The target is an MGS-like domain-containing protein from Actinomycetes.

Target sequence: MLAVLAVSEKRNIDTLAVGLLRLGWDVVATEGTQRLLAEAGHTVGAVADLAGAPTLLGGRVKTLTLSVMGGILARDTESDLAEIAEYGIPRIDLVCCNYYVLPEQEAGVDFAGFREKIDIGGPAMLRGAAKNSEHVIPLSDPDDYEGVLKLLEEGGGSPSAVSMSRRLELAEKAFGISAAYDESVRALFRA

Starting minibinder sequence: DLRSMSRPRLQFYLVALFRRRGDEEGLRAAKELILAYNNRKISKEEFKARAIRYIEEAEARRR

Predicted complex (target, then binder):
């Protein structure tokens, strides 16, 4: 099993990462999240491990890749699994993303600086996971990490231990956070 | 090096190696290994051991 972690809010991310590692999951993270976990004494892999390539365009392209999105959007069909295997793309079983909006007080940063901070990859991964929630667990709320870990532990580390009903609840939250983020960004463009 | 790679990195490296060389039999074997892992027929440890062996055998053939 494989999890991708990409968070701005640090609360409980170490609990999630350690719990998944104890269950024998592979864990990869974006650079910021990887650094945050390393500061807490935990080593996880890099998202670059999924593609074998560095980031592009000064880091603007990290997760918007065939490797990441293919691993998130693949269904359990023979044809989808064969297609991603053709390129060595690993299946992703869990995506944990949260991201923050630029507060109005920080909007005193010039407009070019604000636009450069807009997160595209994190929302794309989370929305992809939520769309494909039958196959990918979409986490966005630090208060859900322990409950999901408990379900996984009781199920011997299997992602199937998380019911479809639970996955739909998590997917609804994921789209809610995405909508709130987009509205905040939109408001800053109008300011 | 290979032994220290994460499973997802090793999986990508294995396929990229055979694709770059045009080794269709190697690629077919790599895909079968990936599908066996995805279908839970083999452990992560068995996947990594077989992937490393495939890579090492391919490097030996290159001389």

All structures and outcomes described here are computed, and none has been measured.

## Trial 1: Pro8 and Val15

Binder proline 8 goes to asparagine and valine 15 to threonine. Pro8 rests against target Leu2, Asp26, Leu50 and Pro90, and Val15 against Tyr87 and Gly88. Predicted affinity falls sharply, and the starting design remains the incumbent. The mutant cannot be placed on the target with confidence. Both mutations put polar groups against largely nonpolar surfaces, a plausible cost, but their effects cannot be separated.

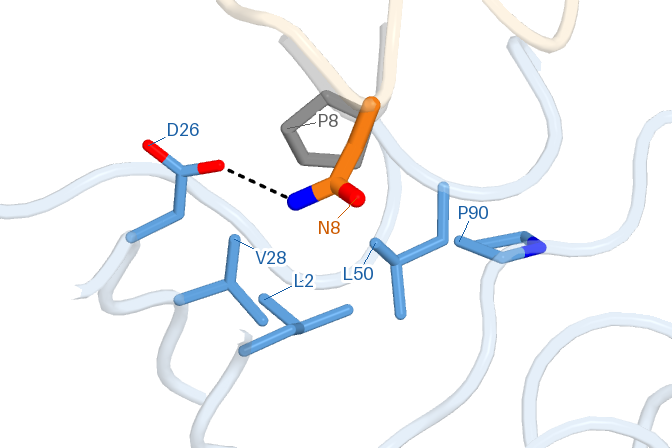
Proline 8 to asparagine near target Leu2, Asp26, Leu50 and Pro90, with the old side chain gray, the new one orange and target residues blue. Dashes in these pictures mark polar contacts in a single prediction; the discussion ignores those that don't recur across predictions.

## Trial 2: Asn39

Binder asparagine 39, which has no consistent contact with the target, becomes alanine. The mutation is predicted to be beneficial and is carried forward. Ala39 makes no lasting contact either, so the interface does not explain the gain. Alanine's preference for helices may stabilize the binder's second helix.

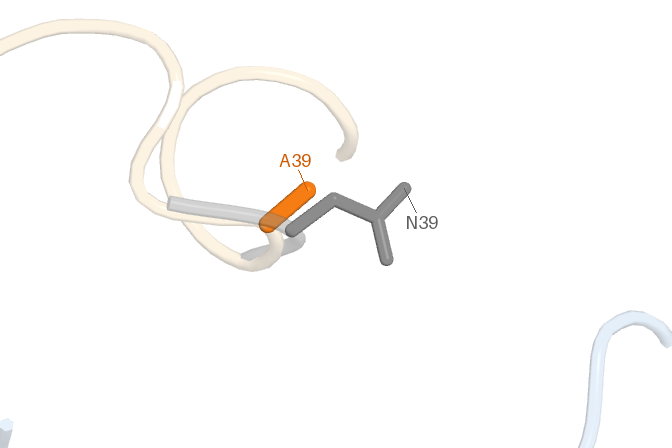
Asparagine 39 to alanine, with no target residue near enough to draw.

## Trial 3: Ile34

The mutation is isoleucine 34 to glutamate, at a binder position lying against target Ala85. Predicted binding is weaker, so the incumbent stays. Glu34 still touches Ala85, and binder Asn38 gains hydrogen bonds to target Ile89 and Arg91, but binder Gln11 loses its bonds to the backbone of Gly88 and Ile89. A carboxylate may be poorly accommodated against a nonpolar residue on an already acidic target helix.

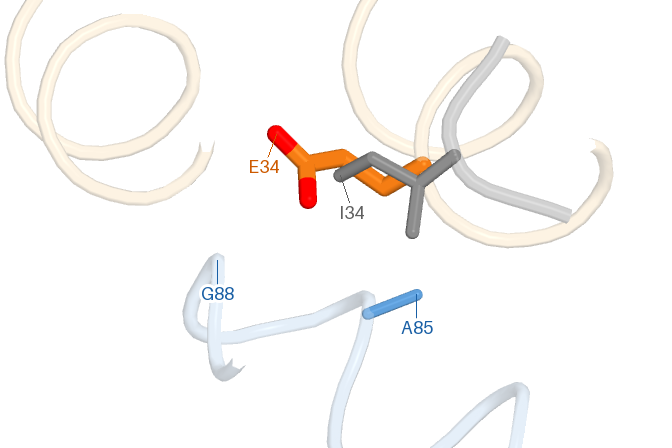
Isoleucine 34 to glutamate beside target Ala85 and Gly88.

## Trial 4: Arg9

Binder arginine 9, which lies against target Asp49 and forms a salt bridge with it, changes to tryptophan. The result is predicted to be neutral, and the mutation is not kept. Trp9 still touches Asp49 without the charge pairing, while binder Lys31 loses contact with target Ala85. The salt bridge seems to contribute little, or the ring's packing makes up for it.

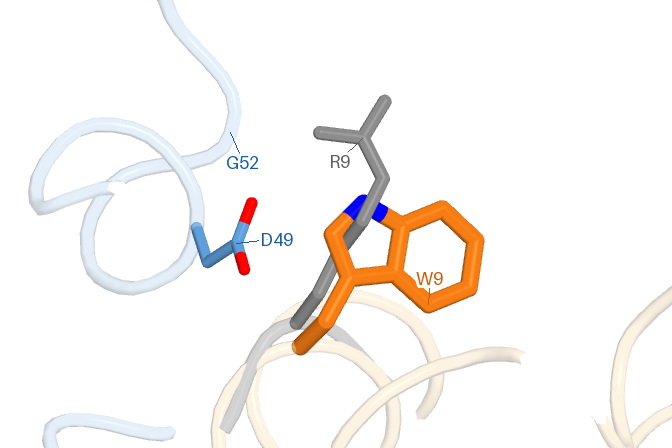
Arginine 9 to tryptophan near target Asp49 and Gly52.

## Trial 5: Leu27

This trial takes binder leucine 27, which only grazes target Glu86, to phenylalanine. Predicted affinity is essentially unchanged, and the incumbent stands. Phe27 settles against Glu86, but salt bridges from binder Arg19 to Glu86 and from binder Arg9 to Asp49 disappear. The extra packing may simply offset those losses.

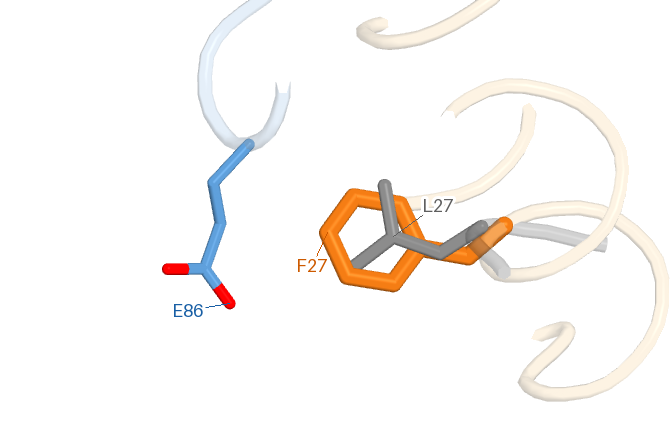
Leucine 27 to phenylalanine next to target Glu86.

## Trial 6: Lys44

In the binder's third helix, lysine 44 goes to glutamate. The lysine forms a salt bridge with target Asp26. The mutation is computed to be strongly unfavorable and is dropped. Glu44 places its negative charge close to Asp26, and turning attraction into repulsion is the likely cause. A new hydrogen bond from binder Arg40 to target Ser158 does not compensate.

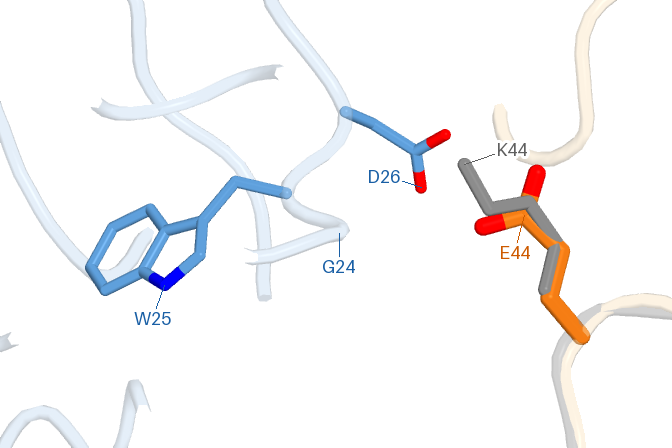
Lysine 44 to glutamate facing target Gly24, Trp25 and Asp26.

## Trial 7: Ser6 and Pro8

Binder serine 6 becomes asparagine and proline 8 becomes arginine. Ser6, in a loop, brushes target Asp49, while Pro8 sits against Leu2, Asp26, Leu50 and Pro90. Predicted binding is much weaker, leaving the incumbent in place. No reliable bound arrangement emerges. As in trial 1, a long or polar side chain may suit the nonpolar site around Pro8 poorly, though the second mutation again prevents a firm assignment.

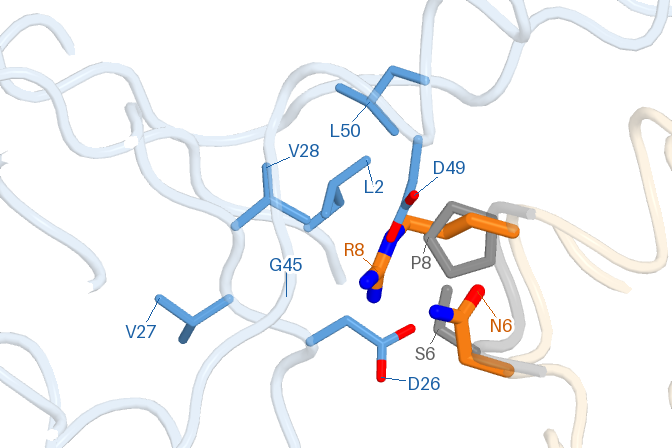
Proline 8 to arginine and serine 6 to asparagine near target Leu2, Asp26, Asp49 and Leu50.

## Trial 8: Phe12 and Leu35

The binder mutations are phenylalanine 12 to proline and leucine 35 to tyrosine. Phe12 touches target Ala51 and Gly52, and Leu35 touches Leu81 and Ala85. Predicted affinity rises, and this double mutant becomes the incumbent.

Pro12 makes only glancing contacts, whereas Tyr35 lies along target Glu78, Leu81 and Ala82. Binder Asn38 gains hydrogen bonds to the backbone of target Ile89 and Arg91. Among the losses are binder Pro8's contact with Leu50 and binder Gln11's bond to Gly88. A smaller residue at 12 and a broader one at 35 may let the binder's second helix seat better, but neither mutation is tested alone.

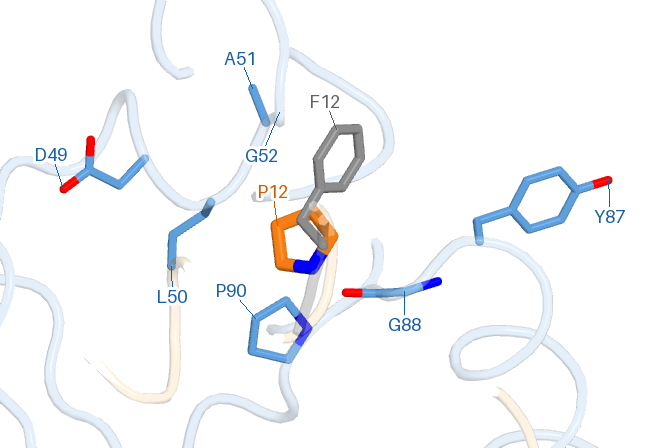
Phenylalanine 12 to proline near target Leu50, Ala51, Gly52 and Pro90.

## Trial 9: Pro8 and Pro12

Binder proline 8 goes to phenylalanine, and proline 12 returns to phenylalanine. Pro8 contacts target Leu2 and Asp26, and Pro12 skims the surface around Leu50, Gly52 and Pro90. The pair is predicted to be deleterious and is discarded. Both rings pack against target Leu50 and Pro90, with Phe8 also reaching Val28 and Phe12 reaching Ser67. However, binder Val15 leaves Tyr87 and Gly88, and binder Arg9 leaves Asp49. The added bulk may lever the first helix out of position.

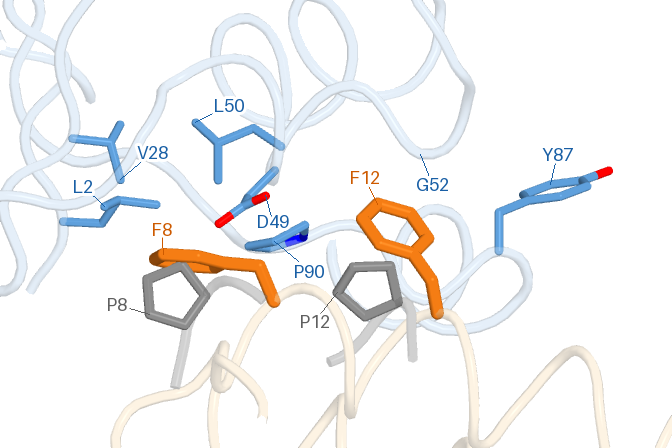
Proline 8 and proline 12 to phenylalanine near target Leu2, Val28, Leu50 and Pro90.

## Trial 10: Asn38 and Arg40

Binder asparagine 38 changes to tryptophan and arginine 40 to phenylalanine. Asn38 hydrogen-bonds to the backbone of target Ile89 and Arg91. Arg40 touches target Met1 and pairs with Asp93, despite the nearby positive charge of Arg91. Predicted affinity falls steeply, and the incumbent is retained. Trp38 lies against target Leu81, Ile84, Ala85 and Arg91 without the hydrogen bonds, and Phe40 hardly reaches Met1. Nonpolar contact appears to be a poor substitute for these polar interactions, though each mutation's share is unknown.

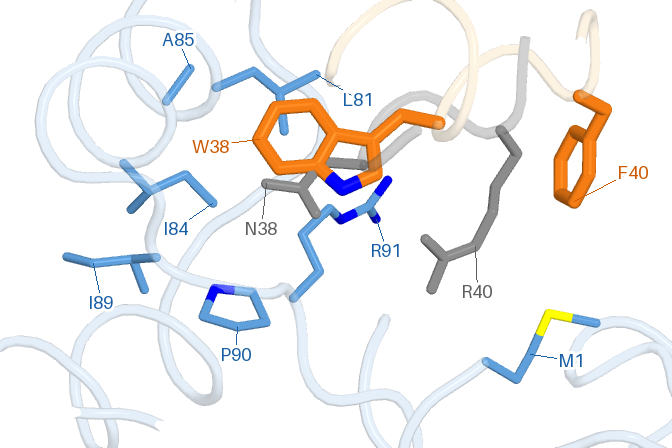
Asparagine 38 to tryptophan and arginine 40 to phenylalanine near target Met1, Leu81, Ile89 and Arg91.

## Trial 11: Pro8 and Arg40

Here binder proline 8 becomes isoleucine and arginine 40 becomes glutamine. Pro8 lies against target Leu2 and Asp26, while Arg40 touches Met1 and pairs with Asp93. The combination is computed to be unfavorable and is not adopted. Ile8 extends its contacts to target Asp49, Leu50 and Pro90. Gln40 stays on Met1 but forms no salt bridge, and binder Tyr37 loses its hydrogen bond to the Met1 backbone. Either those polar losses or the removal of proline's rigidity could be responsible.

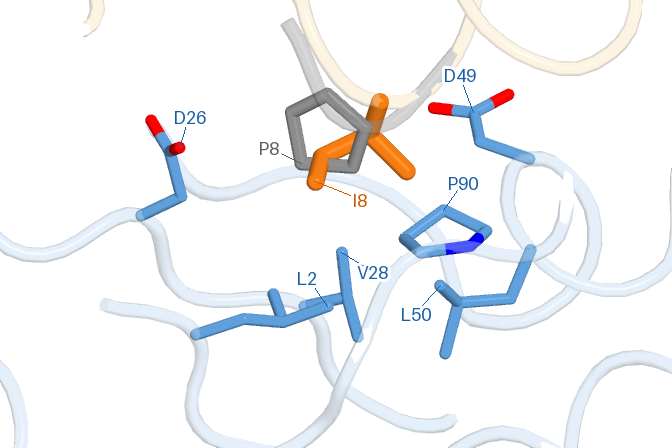
Proline 8 to isoleucine among target Leu2, Asp26, Leu50 and Pro90.

## Trial 12: Ile34

Binder isoleucine 34, still resting on target Ala85, goes to serine. Predicted binding is stronger, and the mutant is the new incumbent. Ser34 keeps the Ala85 contact, and binder Gln11, Pro12 and Arg19 gain packing against target Gly88, Pro90 and Tyr87, respectively. A shorter side chain probably lets the binder sit closer. Together with the glutamate of trial 3, this suggests that the position tolerates polarity when the residue is small and uncharged.

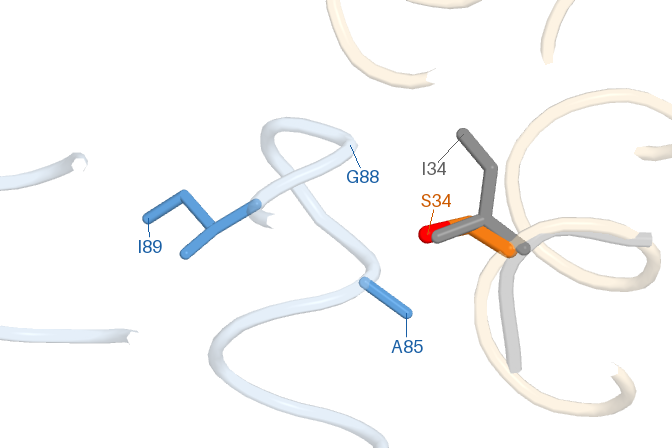
Isoleucine 34 to serine beside target Ala85, Gly88 and Ile89.

## Trial 13: Gln11

The mutation is binder glutamine 11 to histidine. Gln11 lies across target Gly88 and Pro90 and hydrogen-bonds to the Ile89 backbone. Predicted affinity holds about level, so the glutamine stays. His11 preserves the packing without the hydrogen bond, suggesting that covering this loop matters more than the bond itself. Binder Lys44 also loses its salt bridge to target Asp26, which hints that repulsion drove much of the penalty in trial 6.

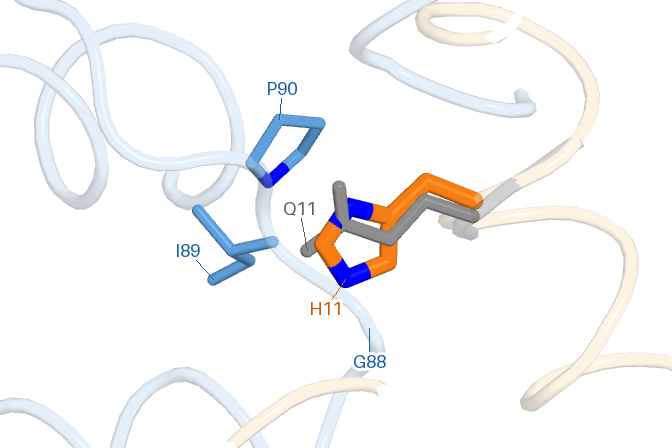
Glutamine 11 to histidine against target Gly88, Ile89 and Pro90.

## Trial 14: Arg7

Binder arginine 7, a salt-bridge partner of target Asp26, becomes alanine. The mutation is predicted to be neutral and is not carried forward. Ala7 scarcely reaches Asp26, while binder Asn38 gains contact with target Pro90. The arginine may be dispensable because binder Lys44 also pairs with Asp26.

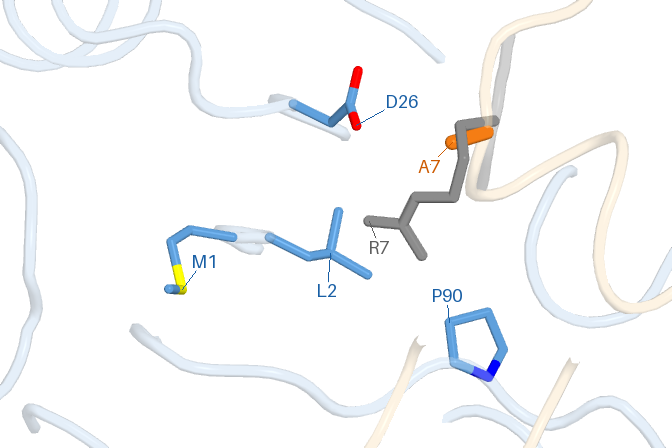
Arginine 7 to alanine near target Met1, Leu2 and Asp26.

## Trial 15: Gln11 and Pro12

Binder glutamine 11 goes to asparagine and proline 12 to methionine. Gln11 covers target Gly88 and Pro90 and bonds to the Ile89 backbone, and Pro12 touches Pro90. Predicted affinity falls, and the incumbent is kept. Asn11 hydrogen-bonds to the Gly88 backbone but gives up the packing. Met12 reaches target Leu50 as well as Pro90, and binder Arg19 loses contact with Tyr87. Poorer coverage at 11 or renewed bulk at 12 could explain the decline.

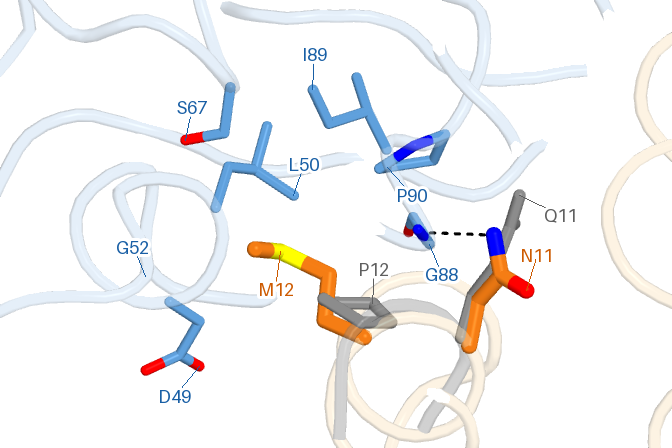
Glutamine 11 to asparagine and proline 12 to methionine near target Leu50, Gly88, Ile89 and Pro90.

## The final design

The best design comes from trial 12 and carries phenylalanine 12 to proline, isoleucine 34 to serine, leucine 35 to tyrosine and asparagine 39 to alanine. Its predicted binding is much stronger than the starting design's, and its interface is modelled with confidence.

Final sequence: DLRSMSRPRLQPYLVALFRRRGDEEGLRAAKELSYAYNARKISKEEFKARAIRYIEEAEARRR

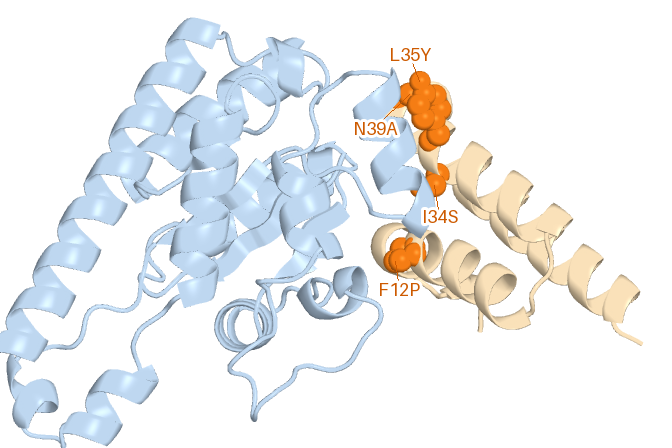
The final complex, with the target pale blue, the binder pale orange and side chains that differ from the start as orange spheres.

## What the target wants

The predictions favor a close fit to the target's Glu78–Tyr87 helix and the loop that follows. On the binder's second helix, that means a small, uncharged residue at 34 against Ala85, tyrosine at 35 along Leu81, and Asn38 bonding to the backbone of Ile89 and Arg91. Alanine is preferred at 39, away from the interface. On the first helix, the favored arrangement has compact prolines at 8 and 12, glutamine or histidine at 11 over Gly88 and Pro90, and valine at 15 against Tyr87. The evidence for positions 8, 12, 15, 35 and 38 comes only from paired mutations.

Positive binder residues meet the target's acidic ones: Lys44 at Asp26, Arg19 and Lys31 at Glu86, and Arg40 at Asp93, although Arg40 is also changed only in pairs. Binder Arg7 and Arg9 each appear replaceable. The predictions argue against glutamate at 34 or 44, against replacing Pro8, and against bulky side chains that add contacts while displacing existing packing or hydrogen bonds.